# Antibody Fv designs against an Actinomycetes cupin domain protein

The target was the (S)-ureidoglycine aminohydrolase cupin domain-containing protein from Actinomycetes.

Target sequence: MTDHLLAPNAVLQGADVALADNPLAPEDVVAGSPRSGIVSLAAVGDTEVGVWELGVGVVQDTEVDEAFVVLSGEATVDFADGTPSLELRAGSIGRLAAGARTTWTVRETLRKVYVA

Starting Fv, numbered sequentially along each chain: VH: QVQLKQSGPGLVQPSQSLSITCTVSGFSLTDARIHWVRQSPGKGLEWLGVIFADGSEIYNTPFTSRLSINKDNSKSQVFFKMNSLQSNDTAIYYCAREEKSERGGLDYWGQGTLVTVSA VL: DILLTQSPVILSVSPGERVSFSCRASQSVTNYLHWYQQRTNGSPRLLIKYASTLVDGIPSRFSGSGSGTDFTLSINSVESEDIADYYCQQSKALPLTFGAGTKLELK

Predicted structure:
Amino acid sequence: MTDHLLAPNAVLQGADVALADNPLAPEDVVAGSPRSGIVSLAAVGDTEVGVWELGVGVVQDTEVDEAFVVLSGEATVDFADGTPSLELRAGSIGRLAAGARTTWTVRETLRKVYVA
Amino acid sequence: QVQLKQSGPGLVQPSQSLSITCTVSGFSLTDARIHWVRQSPGKGLEWLGVIFADGSEIYNTPFTSRLSINKDNSKSQVFFKMNSLQSNDTAIYYCAREEKSERGGLDYWGQGTLVTVSA
Amino acid sequence: DILLTQSPVILSVSPGERVSFSCRASQSVTNYLHWYQQRTNGSPRLLIKYASTLVDGIPSRFSGSGSGTDFTLSINSVESEDIADYYCQQSKALPLTFGAGTKLELK
């Protein structure tokens, strides 16, 4: 058993990965009762590769530097600084800057692979 | 073929609860989001909340404490319940459909349920 | 909340005239702006979605334009069955919000 779920020269199906509960701070939940899950899959160089999920609802967050690929779901990411919103769906590839203040409006549970 | 048919009471006493059933046909509740909107002379068209395809709900902030929306996918029914009605809750209440993943407005509406809360 | 301001409150026109309805959003809604018609004693009826897409079954005399914060619904030749209230609605953000409406009446 390794420290990571994704061993070298191996593959997982991202849709099937079991996630650990990722409790949301009550002050970050703007609407609904969304649940979040996360798991780290591997360290690749200095980066972490993982899977993250957020259920239907509206949630505020402060981002880290990351790239991501959306596996499933539908959401809008709004930025407090007026940066144009991101419209996310399956297949979306996105980037978030460290410190960005965001609001996620999730309309279908969104699951993404992230690299951070 | 798409229809939303509403039932429920017309006259409600103050501080009572309102229950409306929206029965849908011509589509599956797993492919749609059902919104509730009311219309009154004082506030016009006012969005109350939505139940999503997966059964999750979001309510407009003023109504969070007294509104619940539920559904039964197998019966094609959406249930609206609002507690503690006051005279300013007098309005026509509508259920309306949004197709899942479209965000293209509310394309079909129920006939409306007039709710009068006696002063 | 995104405020939608419709103007004018009332439009009085003669049959056959072109008429335009204005809706201004307090912040950008991109193209998530929709238009409805409501006749007396009727439910709202979706006319235009995404600012400019005509809904199936709606007469081609109706059209929509705009993006961001300024939107227009037009009827290129008003007919008597067009007498109604007209509302804009945004779906960019929750809560969904509606304008206060513009009443179309015949002179």

All structures and outcomes here came from computational predictions assessed at the binding interface, and none was measured.

## The contacts with target E108 and E87

Design 1, VH K100->L + VL A93->G, sharply decreased predicted affinity relative to the starting Fv, which served as the baseline. VH K100, in CDR-H3, had rested against target E108 and formed a salt bridge with it, while VL A93, in CDR-L3, had no consistent partner. The variant could not be placed reliably on the target. Leucine cannot pair with a carboxylate, so lost charge was a plausible cause, although glycine might also have loosened CDR-L3. Neither substitution was kept.

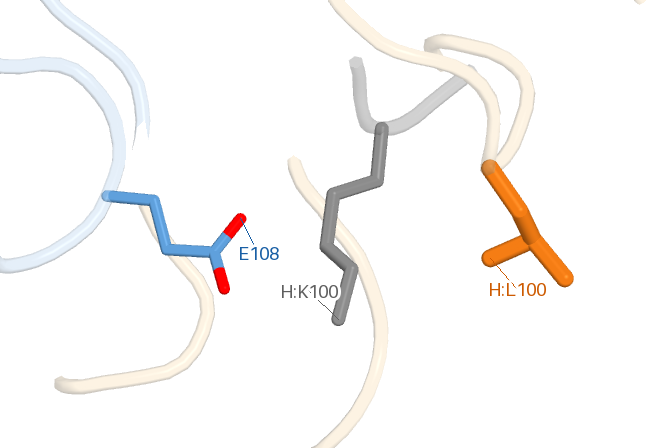
VH K100->L beside target E108, with the old side chain in gray, the new one in orange and the target in blue. Only one of the repeated predictions is pictured each time, with dashes for its possible hydrogen bonds; a bond that most other predictions lack is treated as absent in the text.

With VH K100->N + VL Y32->R in design 2, the modelled interaction became much weaker. Asparagine kept VH position 100 polar but lacked the charge for a salt bridge to target E108. VL Y32, in CDR-L1, had only grazed target E87. Arginine might have paired with that glutamate, but no dependable binding mode emerged, and the pair was dropped.

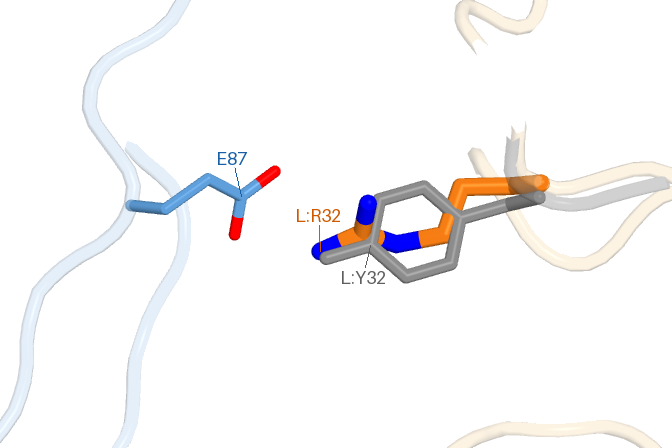
VL Y32->R near target E87, overlaid on the baseline pose.

Design 3 carried VL Y32->K alone, and predicted affinity fell steeply. The tyrosine's marginal contact with target E87 did not explain so large a loss, and the lysine variant gave no trustworthy complex to inspect. The aromatic ring may have supported the neighbouring loops in a way that a flexible, charged side chain could not. Tyrosine stayed.

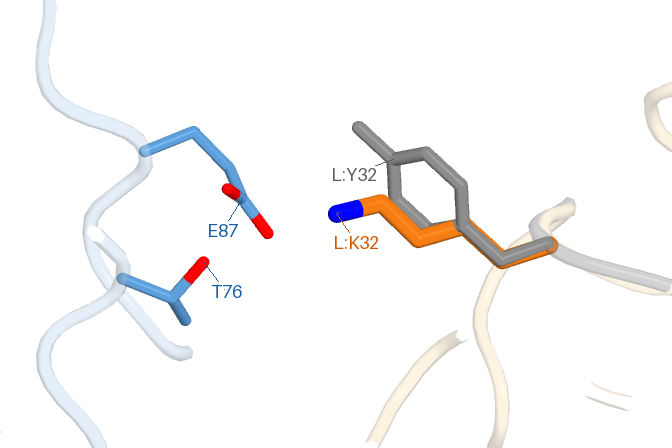
VL Y32->K with target T76 and E87, shown on the baseline pose.

## The VH loops around target V56, E74 and R107

Predicted affinity decreased greatly in design 4, VH R33->P + VH S56->W, and both were discarded. VH R33, in CDR-H1, had formed a salt bridge with target E74 while lying near the similarly charged target R107. VH S56, in CDR-H2, had sat against target V56. Proline removed a charge and restricted the backbone, and tryptophan added considerable bulk. Either could have accounted for the variant's poorly defined placement.

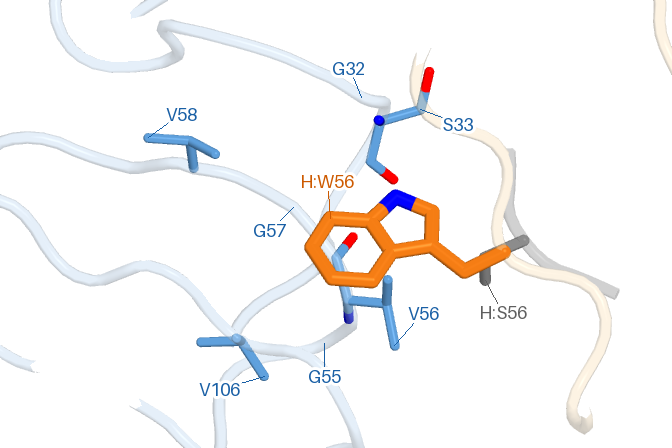
VH S56->W on the baseline pose, among target residues including G32, V56, G57 and V106.

Design 5 combined VH D54->E + VH R103->L and gave a far weaker modelled interaction, leaving the baseline unchanged. VH D54, in CDR-H2, had only brushed target V56 and T109. VH R103, in CDR-H3, had hydrogen-bonded to target T76, formed a salt bridge with target E87 and lain against target R107 despite their shared charge. Leucine could supply none of the polar interactions, making it the likelier cause, but the substitutions were not separated and the new complex was uncertain.

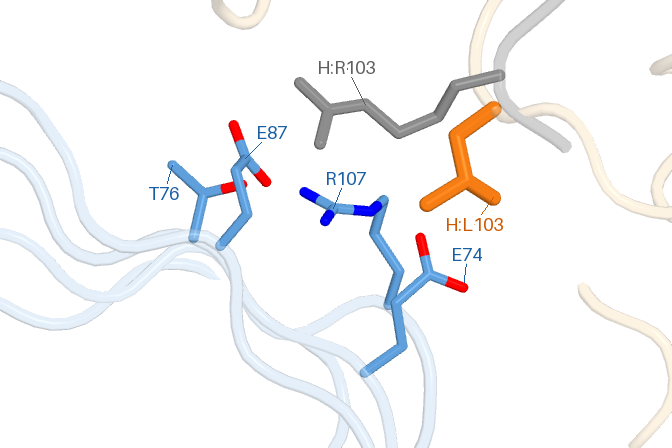
VH R103->L with target E74, T76, E87 and R107, superimposed on the baseline pose.

In design 6, VH S56->P caused a large fall in predicted affinity and was not retained. Serine had fitted against target V56, whereas the proline variant had no well-defined position on the target. A nonpolar ring could in principle suit a neighbouring valine, so the cost may have come from constraining the CDR-H2 backbone or losing the serine hydroxyl.

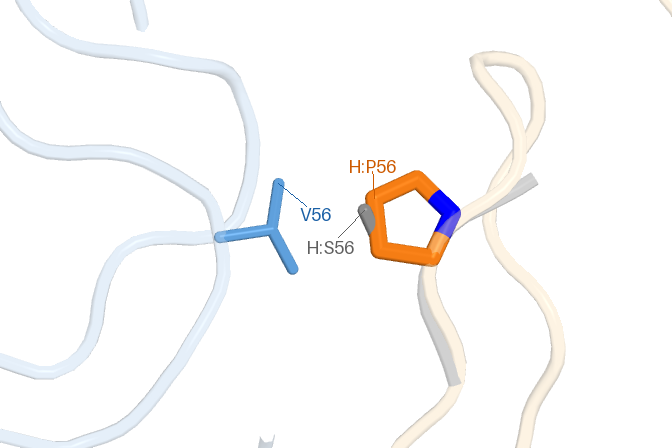
VH S56->P next to target V56, placed on the baseline pose.

The modelled interaction weakened greatly with VH R33->D in design 7. Aspartate might have suited the nearby target R107, but it replaced the salt bridge partner of target E74 with a short side chain of the same charge as the glutamate. No reliable arrangement was found. This suggested that pairing with the acid mattered more than relieving repulsion between the arginines, and VH R33 remained.

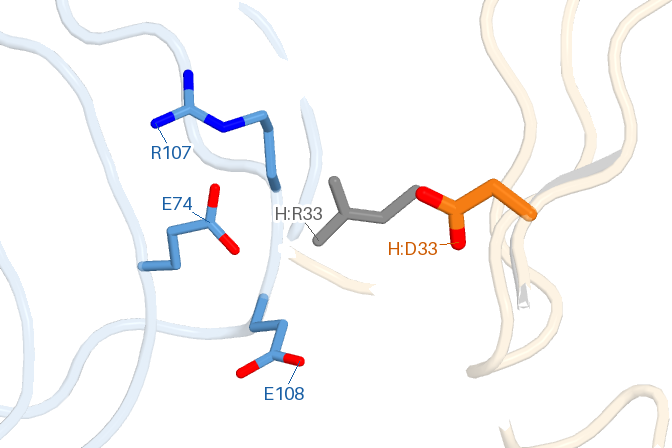
VH R33->D with target E74, R107 and E108, overlaid on the baseline pose.

## The CDR3 loops and target D78, E87 and E108

Design 8, VH K100->L + VL K92->R, lowered predicted affinity by a wide margin and was set aside. VL K92, in CDR-L3, had made a salt bridge with target D78 and a hydrogen bond to target S85. Arginine preserved the charge there, while leucine again removed the charge facing target E108. The complex was too uncertain to read, but the resemblance to design 1 pointed toward the VH substitution.

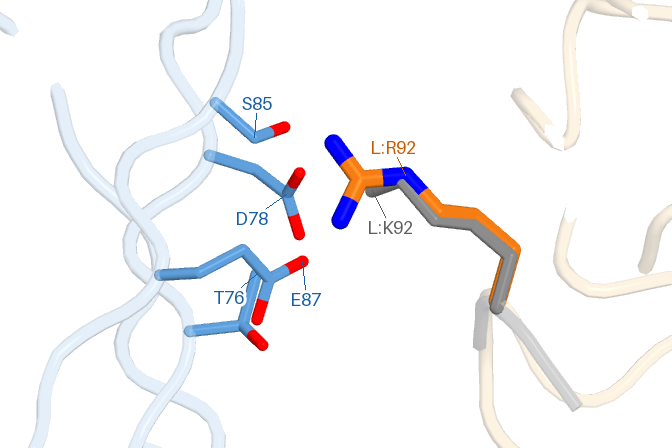
VL K92->R with target T76, D78, S85 and E87, shown on the baseline pose.

VL K92->N, the only substitution in design 9, made the modelled interaction much weaker. Asparagine can donate hydrogen bonds, but it is neutral and shorter than lysine. It could not replace the salt bridge to target D78 and may have fallen short of target S85. The variant had no clear binding mode and was not carried forward.

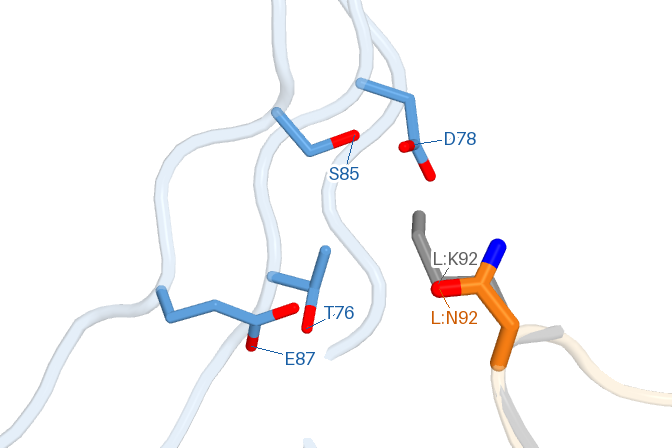
VL K92->N on the baseline pose, beside target T76, D78, S85 and E87.

For design 10, VH R103->H + VL K92->Q, predicted affinity fell far below the baseline. The original side chains had paired with target E87 and D78, respectively. Histidine is mostly uncharged at neutral pH and glutamine is neutral, so the salt bridges were probably lost, although no dependable structure confirmed this. The starting Fv was still the baseline.

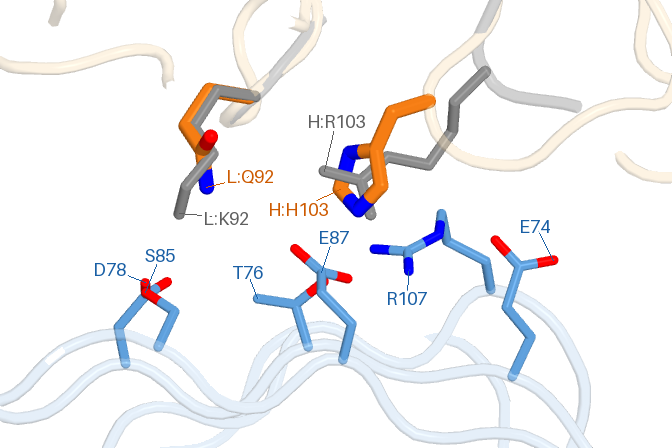
VH R103->H + VL K92->Q with target E74, T76, D78, S85, E87 and R107, overlaid on the baseline pose.

Design 11 introduced VH K100->R + VH S101->N, and predicted affinity rose. VH R100 kept the close fit and salt bridge that lysine had made with target E108. Next to it in CDR-H3, VH S101 had hydrogen-bonded to target E74 and E108, whereas VH N101 only skimmed them. Arginine's broad guanidinium group may have engaged the carboxylate better, but the contacts alone did not explain the gain, and neither substitution was tested separately. Both entered the new baseline.

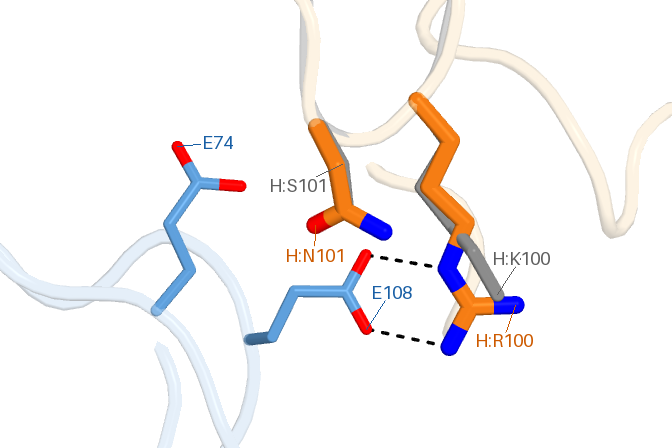
VH K100->R + VH S101->N beside target E74 and E108.

In design 12, VH R100->E sharply decreased predicted affinity from that new baseline. Arginine had paired with target E108, and glutamate would have set one carboxylate against another. The variant could not be positioned with any certainty, consistent with repulsion and with the losses in designs carrying leucine or asparagine here. VH R100 was kept.

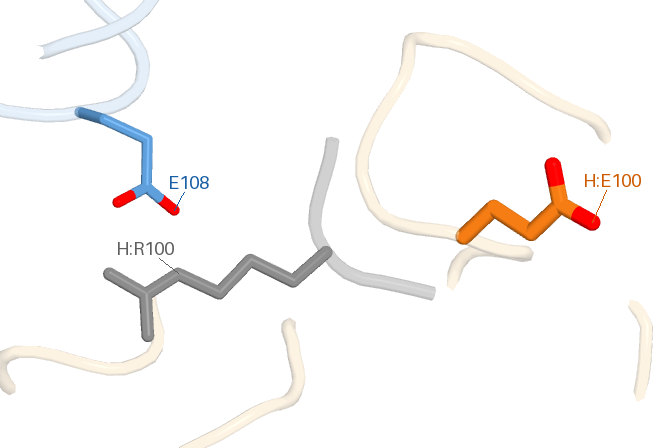
VH R100->E facing target E108, superimposed on the baseline pose.

A much weaker modelled interaction followed VH R103->P in design 13. Proline could not reproduce arginine's hydrogen bond to target T76 or its salt bridge with target E87, and it offered less surface to target R107. It may also have distorted CDR-H3. Without a reliable complex, side-chain and backbone effects could not be distinguished, and the baseline kept arginine.

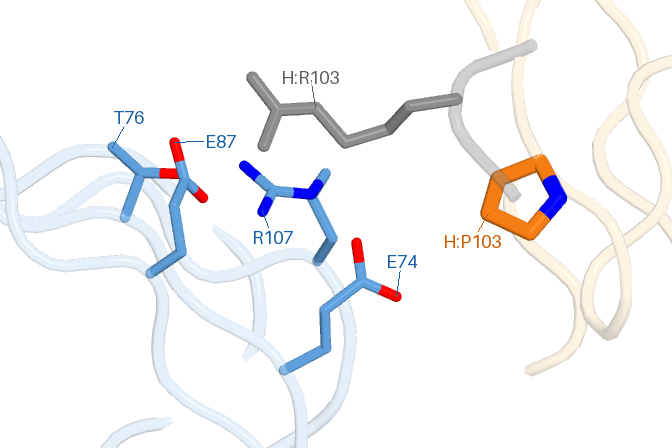
VH R103->P with target E74, T76, E87 and R107, placed on the baseline pose.

## The contacts with target G57, D78 and S85

Design 14, VH I58->Q, brought a steep decrease in predicted affinity and was dropped. VH I58, in CDR-H2, had lain against target G57, where the absence of a side chain leaves the backbone accessible. A branched hydrophobic residue probably covered that surface better than flexible, polar glutamine, though the variant's own contacts could not be established.

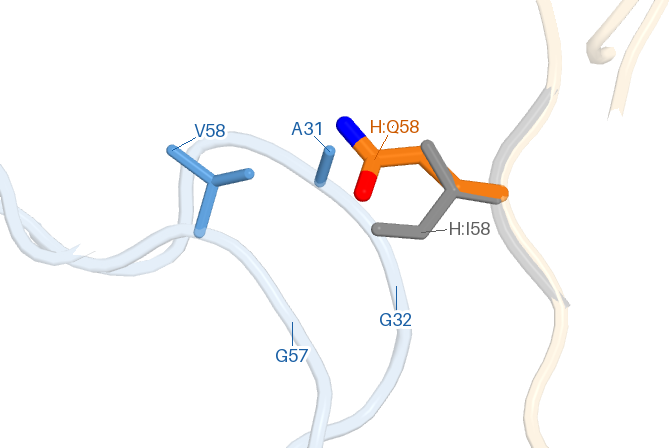
VH I58->Q near target A31, G32, G57 and V58, shown on the baseline pose.

Design 15 carried VL K92->R alone, and the modelled interaction got stronger. VL R92 retained the salt bridge with target D78 and the hydrogen bond to target S85. Because the partners were unchanged, the gain may have reflected arginine's longer reach or hydrogen-bonding geometry. The result also supported VH K100->L as the liability in design 8, although the backgrounds differed at VH position 101 too. VL R92 joined the baseline.

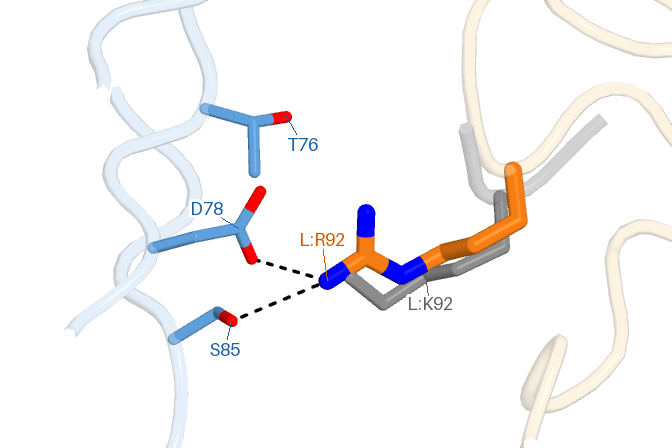
VL K92->R beside target T76, D78 and S85.

## The whole interface

Design 15 was the best overall, carrying VH K100->R + VH S101->N + VL K92->R. Its predicted affinity was far higher than that of the starting Fv, and its interface was modelled with moderate confidence.

Final Fv: VH: QVQLKQSGPGLVQPSQSLSITCTVSGFSLTDARIHWVRQSPGKGLEWLGVIFADGSEIYNTPFTSRLSINKDNSKSQVFFKMNSLQSNDTAIYYCAREERNERGGLDYWGQGTLVTVSA VL: DILLTQSPVILSVSPGERVSFSCRASQSVTNYLHWYQQRTNGSPRLLIKYASTLVDGIPSRFSGSGSGTDFTLSINSVESEDIADYYCQQSRALPLTFGAGTKLELK

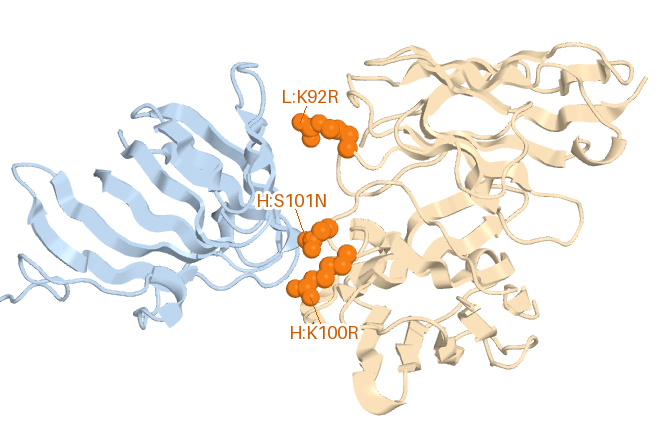
The final complex, with the target in pale blue, the Fv in pale orange and side chains that differ from the start as orange spheres.

The predictions favored long, positively charged side chains facing the target's acidic residues. In the final model, VH R33 formed salt bridges with target E74 and E108, VH R100 paired with target E108, VH R103 engaged target E87 and T76, and VL R92 reached target D78 and S85. Arginine was preferred to lysine at VL 92, while at VH 100 that preference was seen only together with VH N101. The nearby positive charge of target R107 was tolerated.

Beside this charged network, the favored models kept CDR-H2 close to the target, with aromatic VH F52 against target V56 and R107, small VH S56 against target V56, and hydrophobic VH I58 against target G57. VH F52 was never varied, so its importance was inferred from contacts alone.

The predictions disfavored charge reversal at VH 33 or 100, a short neutral side chain at VL 92, proline at VH 56 or 103, and glutamine at VH 58. Neutral residues at VH 33 or 100, leucine or histidine at VH 103 and tryptophan at VH 56 also fared poorly, but were tested only alongside other substitutions. Extra positive charge was not enough in itself, as lysine in place of VL Y32 showed. What the predictions favored was arginine at the existing salt bridges, with the surrounding aromatic and hydrophobic residues preserved.